Engineer: The target is an HTH luxR-type domain-containing protein from Streptosporangiales, possibly just one domain of it: MRVDDPTRMGLSKREAEVMELIATGHSNGEIAQRLFLSEKTVKNHVNRIYAKLGVESRDTAIGRWLGTTRSDDA

The starting antibody Fv, numbered sequentially along each chain, is: VH: EVQLQQSGAELVRPGASVKLSCTASGFTLTDYIMHWVKQRPEQGLEWIGRIFPKYGSIRYAPKFQDKATITADTSSNTAYLQLSSLTSEDTAVYYCTRADWRTVGAMAYWGQGTTLTVSS VL: DIQMTQTTSSLSASLGDRVTISCRASQDVINFLNWYQQKPDGTVKLLIYYSSELASGVPSRFSGSGSGTDYSLTISNLEQEDIATYFCQQGLFGLATFGGGTKVEIK

This is the structural model for those sequences.
């Protein structure tokens, strides 16, 4: 469960990349620039990520993403 | 100015426990991921684990899961690494580091290191 | 867990040489790959982040490249102060697995 597979929780490789950039503090515009995508495309990825993580906010997404490896849930 | 000030050198006996500290200045500890890194000369740099206090998120490398406990005290702006059941394998320099979003989560800031010697 | 391999543990080169240090991940790290320099006195600093981005204050003779599982650090014009050990590190999921390090000496 606390594995180092970026596709954990059903995310595609691109979605895992977007989620890591979110978790490091990037805005959607900054993610778009870095990945050579439109902001609309990034927003669509973010919405799919939220659905797959079962969350509705950026802060909750970050907490779920990092907290899936919390030591007390083994 | 960001600084990480680590506690002083420790000399301890096998079987004991030790708690190392890393006090942050120039930023609020709760807002950042803080890592702990071990270095023995033969093994290079080894990641122990990290804490993101804002989210209550703690993660350990598998090798350190039963050895290390990472905590943070927001009132003193200090992160801690506790090591239990010490053996000679725990003799090392221990660094605390802070991740930075400007560097995409890389460890941009390093403490000066704390030398731990476990001697029978 | 992701293993990071630096197959070259040490190398010697002359001043002015181009030096390339390799790093291989056991699985795709999608550019979340960083490089650190540790001087002989133990001081560690970030050189390259996200595969190829130069950290603040790092000389332009340092560069990073690669993708997927294969990454490299290049020093285009080796200088005396570049005597150090260089570590790669993957940063996915807030993890931080280091390679074994590559020691660079001038000769």
């Amino acid at each position: 469960m606390r594995v180092d597979d970026p596709t954990r929780m059903g995310l595609s490789k691109r979605e895992a990349e977007v989620m890591e950039l979110i978790a490091t503090g990037h805005s959607n515009g900054e993610i778009a620039q870095r990945l050579f995508l439109s902001e609309k495309t990034v927003k669509n990825h973010v919405n799919r990520i939220y659905a797959k993580l079962g969350v509705e906010s950026r802060d909750t997404a970050i907490g779920r993403w990092l907290g899936t490896t919390r030591s007390d849930d083994a | 100015e960001v600084q990480l000030q680590q506690s002083g050198a420790e000399l301890v006996r096998p079987g004991a426990s030790v708690k190392l500290s890393c006090t942050a200045s120039g930023f609020t500890l709760t807002d950042y991921i803080m890592h702990w890194v071990k270095q023995r000369p033969e093994q290079g740099l080894e990641w122990i684990g990290r804490i993101f206090p804002k989210y209550g998120s703690i993660r350990y490398a598998p090798k350190f899961q039963d050895k290390a406990t990472i905590t943070a005290d927001t009132s003193s702006n200090t992160a801690y690494l506790q090591l239990s059941s010490l053996t000679s394998e725990d003799t090392a320099v221990y660094y605390c580091t802070r991740a930075d979003w400007r560097t995409v989560g890389a460890m941009a800031y390093w403490g000066q290191g704390t030398t731990l010697t476990v001697s029978s | 867990d992701i293993q990071m391999t630096q197959t070259t543990s040490s190398l010697s080169a002359s001043l002015g040489d181009r030096v390339t240090i390799s790093c291989r991940a056991s699985q795709d790290v999608i550019n979340f790959l960083n490089w650190y320099q540790q001087k002989p006195d133990g001081t560690v600093k970030l050189l390259i982040y996200y595969s190829s981005e130069l950290a603040s204050g790092v000389p332009s003779r340092f560069s990073g490249s690669g993708s997927g599982t294969d990454y490299s650090l290049t020093i285009s014009n080796l200088e005396q102060e570049d005597i150090a050990t260089y570590f790669c590190q993957q940063g996915l999921f807030g993890l931080a697995t280091f390679g074994g390090g590559t020691k660079v000496e001038i000769k």

Analyst: Every structure and binding outcome here is computed rather than measured.

Engineer: Does HC G56→S, in CDR-H2, weaken or strengthen the binder's grip?

Analyst: Neither; the predicted grip is essentially unchanged. Glycine has no steady target contact, and serine only grazes target T68, apparently too little to matter. The starting design remains the reference.

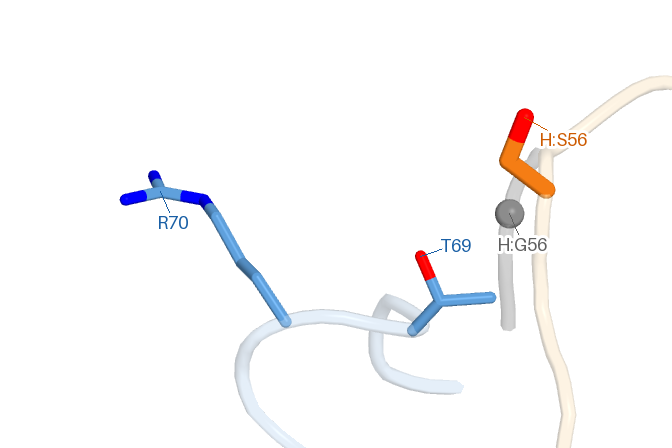
HC G56→S near target T69 and R70, with the old side chain gray, the new one orange and target residues blue. The close-ups each come from a single predicted structure, whose polar contacts are dashed; the text goes by what most predictions agree on, which may be fewer bonds.

Engineer: True or false: with HC A108→K, in CDR-H3, the binder no longer binds as well as the reference.

Analyst: False; it is predicted to bind just as well. Neither residue keeps steady contact with the target, so the added charge seems to have no partner there. Alanine stays.

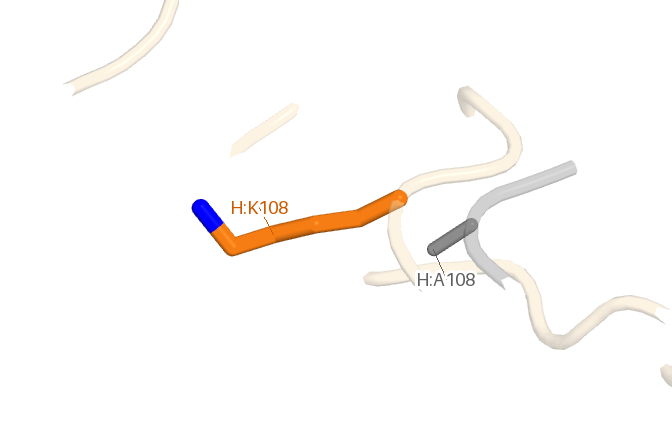
HC A108→K, with no target residue close enough to draw.

Engineer: Is binding worse or better with HC V104→G, also in CDR-H3?

Analyst: Much worse in the prediction, so valine stays. It rests against target H26, whereas with glycine the binder cannot be placed reliably. Removing the branched side chain may both take away a support and loosen the loop.

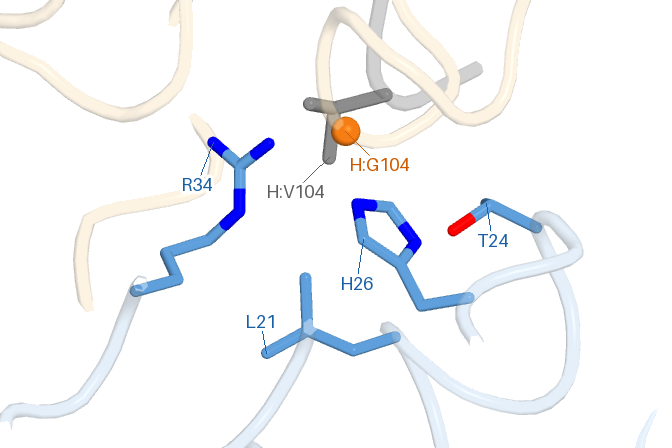
HC V104→G with target L21, T24, H26 and R34.

Engineer: Does the HC S57→H variant, in CDR-H2, bind less well than the reference?

Analyst: No, just as well, as modelled. Serine hydrogen-bonds to the backbone of target L66, while histidine instead lies against target I62 and G63. HC F52 also loses contact with target L66. The gains and losses may cancel, and serine is kept.

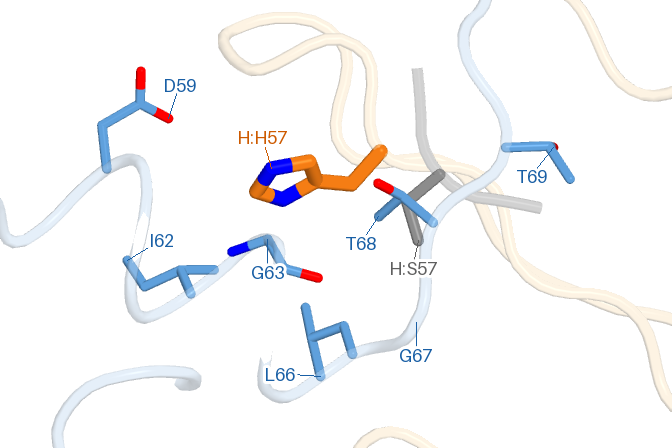
HC S57→H with target I62, G63, L66 and G67.

Engineer: After LC F93→R, in CDR-L3, does the binder bind more or less avidly?

Analyst: Far more avidly, the prediction suggests. Phenylalanine lies against target D4, D5, P6 and W65. Arginine lies against target T7, M9 and W65, keeps the hydrogen bond from its own backbone to target E20, and adds one to the backbone of target W65. Its long stem and polar tip seem to suit a site offering both nonpolar surface and backbone oxygens.

Elsewhere, LC I2 gains contact with target T7, while LC E53 loses its salt bridge to target R34. This variant becomes the reference.

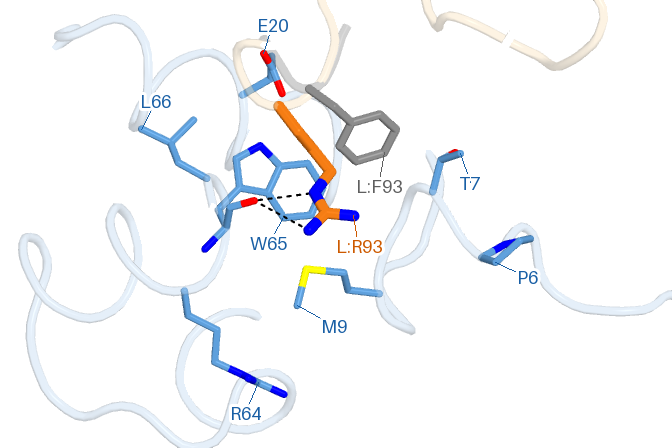
LC F93→R with target P6, T7, M9, E20 and W65.

Engineer: Does HC R59→S, in CDR-H2, weaken or strengthen the grip?

Analyst: It is predicted to weaken it. Arginine brushes target L66 through T69, but serine reaches only L66. Although HC W101 gains contact with target G25, HC S57 loses a hydrogen bond to the backbone of target G67, and LC I2 leaves target T7. The long side chain may help steady this stretch of the target, and it stays.

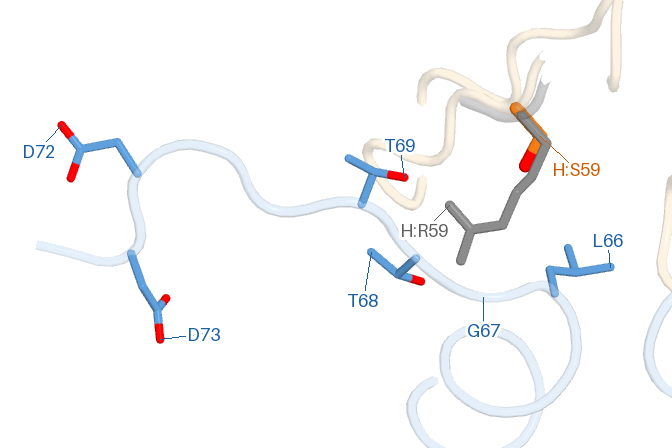
HC R59→S with target L66, G67, T68 and T69.

Engineer: True or false: with LC R93→L, the binder no longer binds as well as the reference.

Analyst: True; predicted binding falls sharply. Leucine still meets target W65 and keeps the backbone link to target E20. However, it loses target T7 and M9, and its side chain cannot hydrogen-bond to the target W65 backbone. The HC S57 bond to target G67 and the LC I2 contact with target T7 also go. Nonpolar contact alone seems insufficient, so arginine stays.

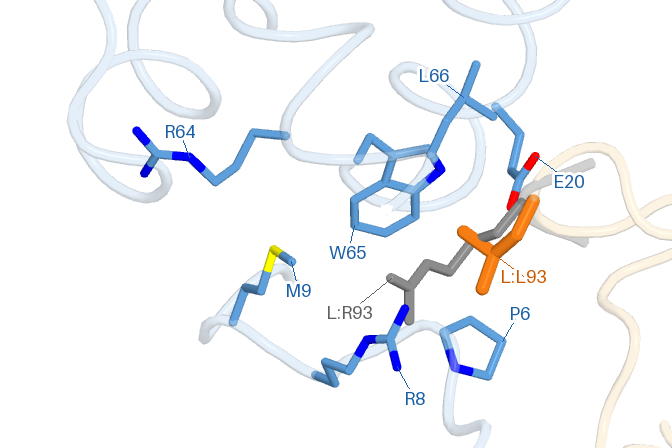
LC R93→L with target P6, M9, E20 and W65.

Engineer: Is binding worse or better with HC V104→P?

Analyst: Far worse, as computed. In this reference, valine only skims target L21, T24, H26 and R34. Proline presses more closely on them, but LC F32 loses target L21, so closer contact need not help. Since glycine also fares badly, valine may give the loop a shape that neither a very flexible nor a constrained residue reproduces. It stays.

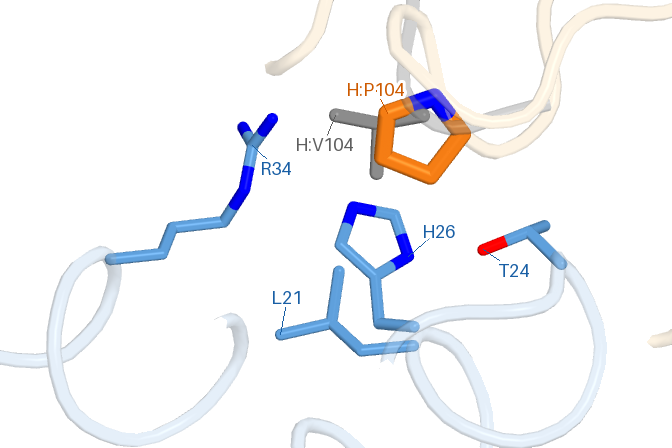
HC V104→P with target L21, T24, H26 and R34.

Engineer: Does the HC G105→M variant, next along CDR-H3, bind less well than the reference?

Analyst: Yes, it is expected to bind less well. Glycine lightly touches target T24, and methionine settles against it. That added contact does not explain the decline, though the loop may need glycine's small size or backbone freedom. Glycine is retained.

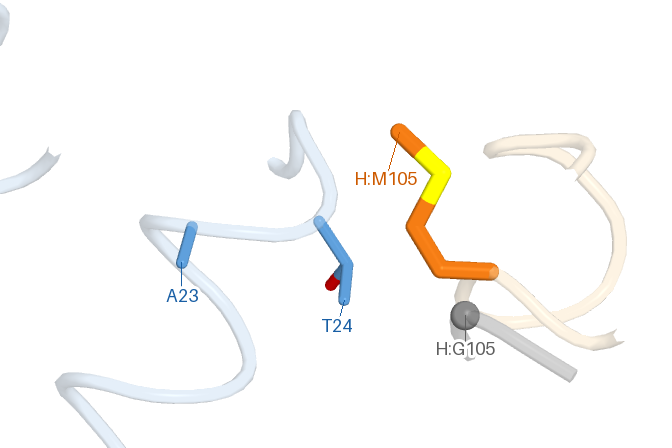
HC G105→M with target A23 and T24.

Engineer: After LC Y50→F, in CDR-L2, does the binder bind more or less avidly?

Analyst: Apparently neither; predicted binding looks unchanged. Tyrosine hydrogen-bonds to target E17 and leans on target R34. Phenylalanine, lacking the hydroxyl, loses that bond and only grazes target R34, while HC S57 gains a bond to the target L66 backbone. The hydroxyl seems dispensable or its loss is offset. The reference keeps tyrosine.

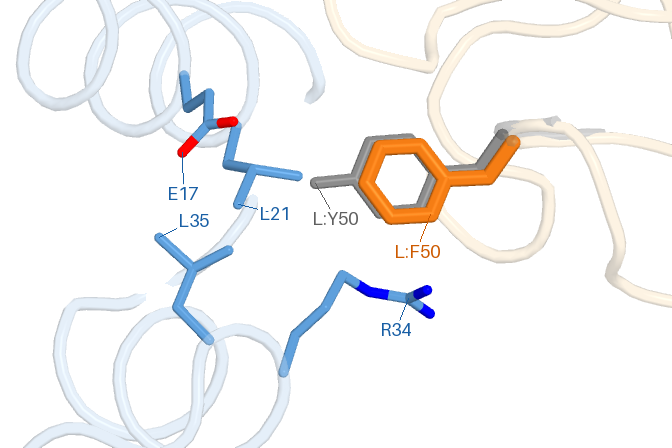
LC Y50→F with target E17, L21, R34 and L35.

Engineer: Does HC W101→R, in CDR-H3, weaken or strengthen the grip?

Analyst: It strengthens the predicted grip. Tryptophan's steady contact here is a hydrogen bond from its backbone to target H26. Arginine keeps that, rests against target G25 and forms a salt bridge with target E30. LC E53 also regains its salt bridge to target R34. A polar side chain plausibly suits this loop and the acidic residue nearby. This becomes the reference, carrying LC R93 and HC R101.

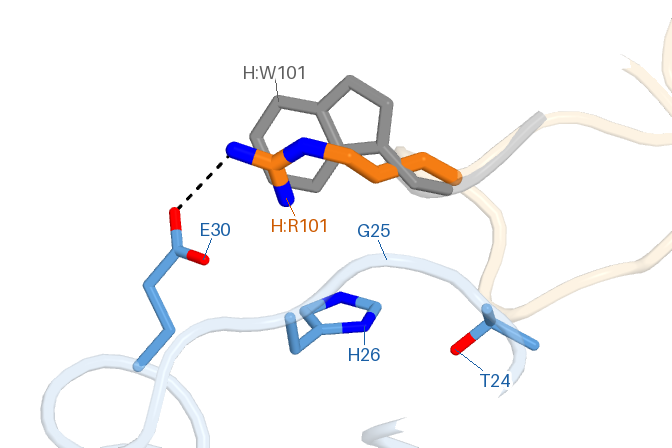
HC W101→R with target T24, G25, H26 and E30.

Engineer: True or false: with LC R93→L on this new reference, the binder no longer binds as well.

Analyst: True, it binds less well in the prediction. Arginine here hydrogen-bonds to the backbones of target P6 and W65 and lies against target M9 and W65. Leucine keeps the target W65 contact and E20 link and adds target D4, but loses the rest.

LC D28 gains contact with target K13 and LC L92 with target P6, while LC D1 comes near the like-charged target D4. The new contacts apparently cannot replace arginine's, so it stays.

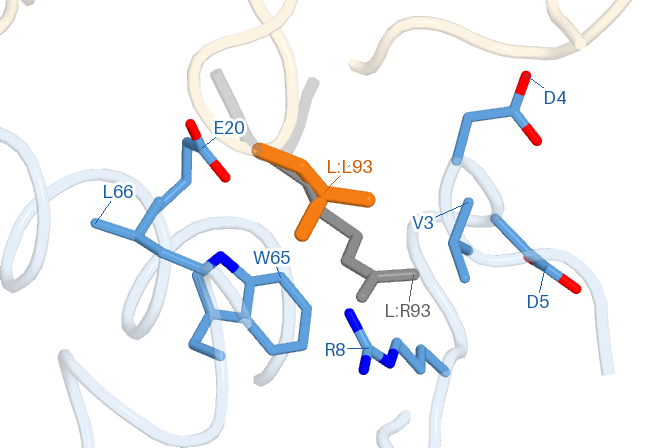
LC R93→L with target D4, D5, E20 and W65.

Engineer: Is binding worse or better with LC G94→D, in CDR-L3?

Analyst: Much worse, by prediction. Glycine just brushes target L66, whereas aspartate sits against it. A charged group beside leucine probably sheds water without finding a partner, and it could also distort the loop holding LC R93. Glycine stays.

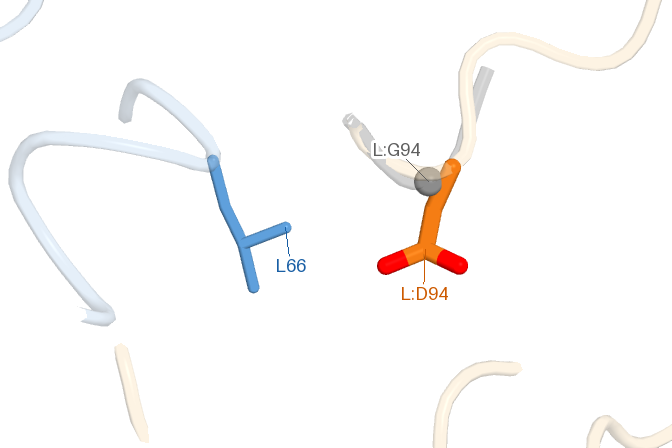
LC G94→D with target L66.

Engineer: Does the LC R93→N variant bind less well than the reference?

Analyst: Yes, far less well, as modelled. Asparagine hydrogen-bonds to the backbones of target T7 and W65, and keeps the target E20 link and W65 contact. But it loses the bond to target P6 and contact with target M9, and HC R59 loses a bond to the target L66 backbone. Hydrogen bonding alone seems insufficient too. Arginine, which stays, may succeed by combining it with reach and positive charge.

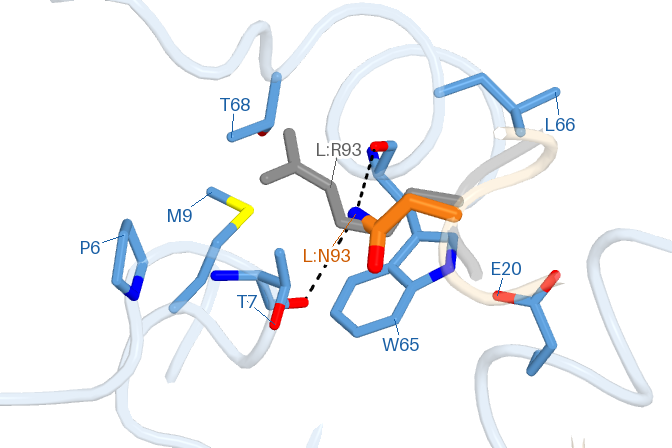
LC R93→N with target P6, T7, M9, E20 and W65.

Engineer: After HC F52→W, in CDR-H2, does the binder bind more or less avidly?

Analyst: Less avidly, it seems from the prediction. Both rings lie against target L66, and tryptophan also reaches target A23. Yet HC Y55 loses target G63, and the salt bridge from LC E53 to target R34 breaks. The larger ring may nudge the binder out of position, so phenylalanine remains.

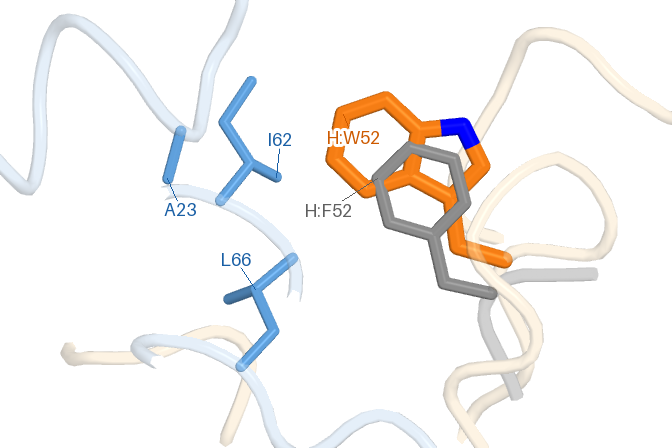
HC F52→W with target A23, I62 and L66.

Engineer: Does HC S57→R weaken or strengthen the grip?

Analyst: It weakens the computed grip. Serine here hydrogen-bonds to the backbone of target G67. Arginine does too, and also bonds to and rests against target G63. However, HC Y55 loses target G63, HC R59 loses its bond to target L66, and LC E53 its salt bridge to target R34. Histidine is tolerated on the starting design, so the trouble may be arginine's length or its charge near HC R59. Serine stays.

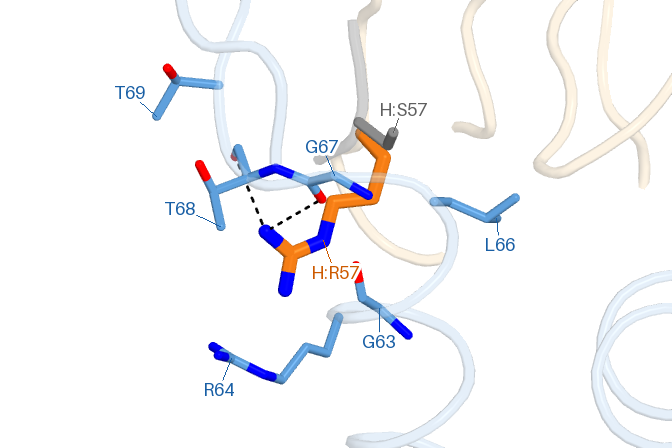
HC S57→R with target G63, L66 and G67.

Engineer: True or false: with HC R101→T, the binder no longer binds as well as the reference.

Analyst: False; it is expected to bind just as well. Threonine gives up the salt bridge to target E30 but keeps the backbone link to target H26. It nestles against target T24, G25 and H26 and hydrogen-bonds to the T24 backbone. The salt bridge therefore looks replaceable by a close polar fit to this loop. With no gain, arginine is kept.

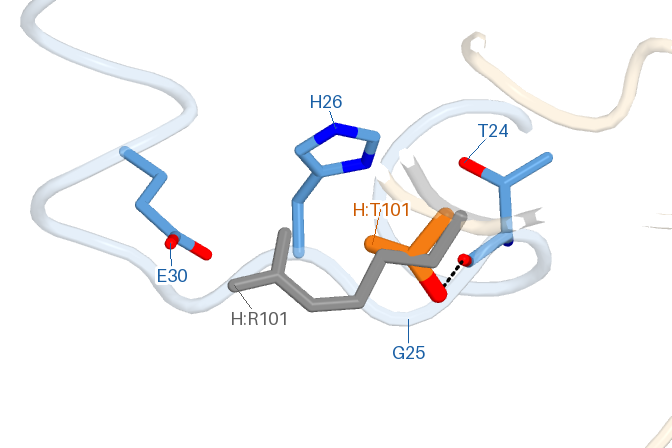
HC R101→T with target T24, G25, H26 and E30.

Engineer: Is binding worse or better with HC G56→L?

Analyst: Neither; the prediction is unchanged. Both residues only skim target T68 and T69, although HC R101 gains a bond to the target G25 backbone. As with serine, this position seems too peripheral to matter much, and glycine stays.

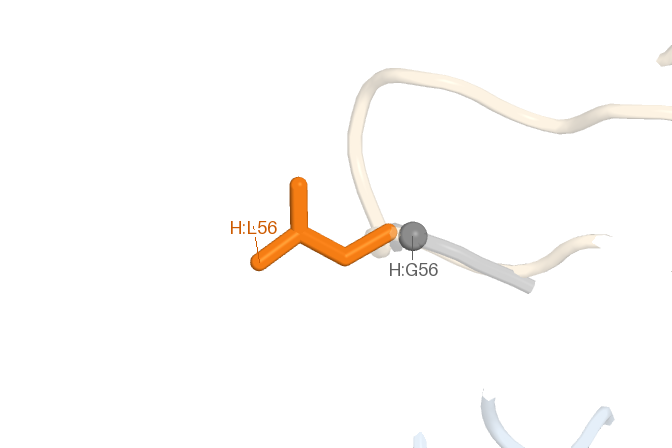
HC G56→L, with no target residue close enough to draw.

Engineer: Which design is best overall, and what does this target want from a binder?

Analyst: The best carries LC F93→R + HC W101→R. It is predicted to bind far better than the start, with a confidently modelled interface: VH: EVQLQQSGAELVRPGASVKLSCTASGFTLTDYIMHWVKQRPEQGLEWIGRIFPKYGSIRYAPKFQDKATITADTSSNTAYLQLSSLTSEDTAVYYCTRADRRTVGAMAYWGQGTTLTVSS VL: DIQMTQTTSSLSASLGDRVTISCRASQDVINFLNWYQQKPDGTVKLLIYYSSELASGVPSRFSGSGSGTDYSLTISNLEQEDIATYFCQQGLRGLATFGGGTKVEIK

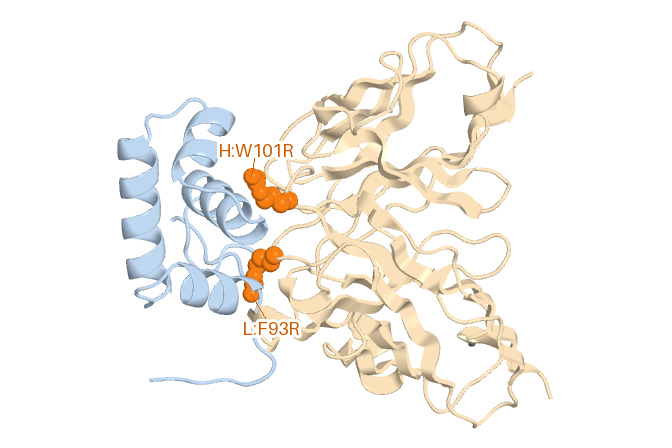
The final complex, with the target pale blue, the binder pale orange and side chains that differ from the start as orange spheres.

Analyst: The predictions most clearly favor arginine at LC 93, lying against target M9 and W65 and bonding to the target P6 and W65 backbones. At HC 101 they favor a polar residue fitted to target G25 and H26, with arginine and threonine about equal.

Around target L66 and G67, they favor phenylalanine at HC 52, a long arginine at HC 59, and serine over arginine at HC 57. HC 56 and HC 108 tolerate the substitutions tried, as does LC 50, where the tyrosine hydroxyl appears optional.

Other modelled contacts are untested by substitution. HC Y55 meets target D59, I62 and G63, and HC R50 bonds to target L66. LC I30, F32 and L92 supply nonpolar contacts along the target helix spanning K13 to L21, while acidic LC D28 and E53 pair with target K13 and R34.

The predictions favor keeping HC V104, HC G105 and LC G94. They disfavor glycine or proline at HC 104, methionine at HC 105, a larger ring at HC 52, aspartate against target L66, and leucine or asparagine at LC 93. Extra contact at one position often comes with weaker predicted binding, particularly when other residues lose their own contacts.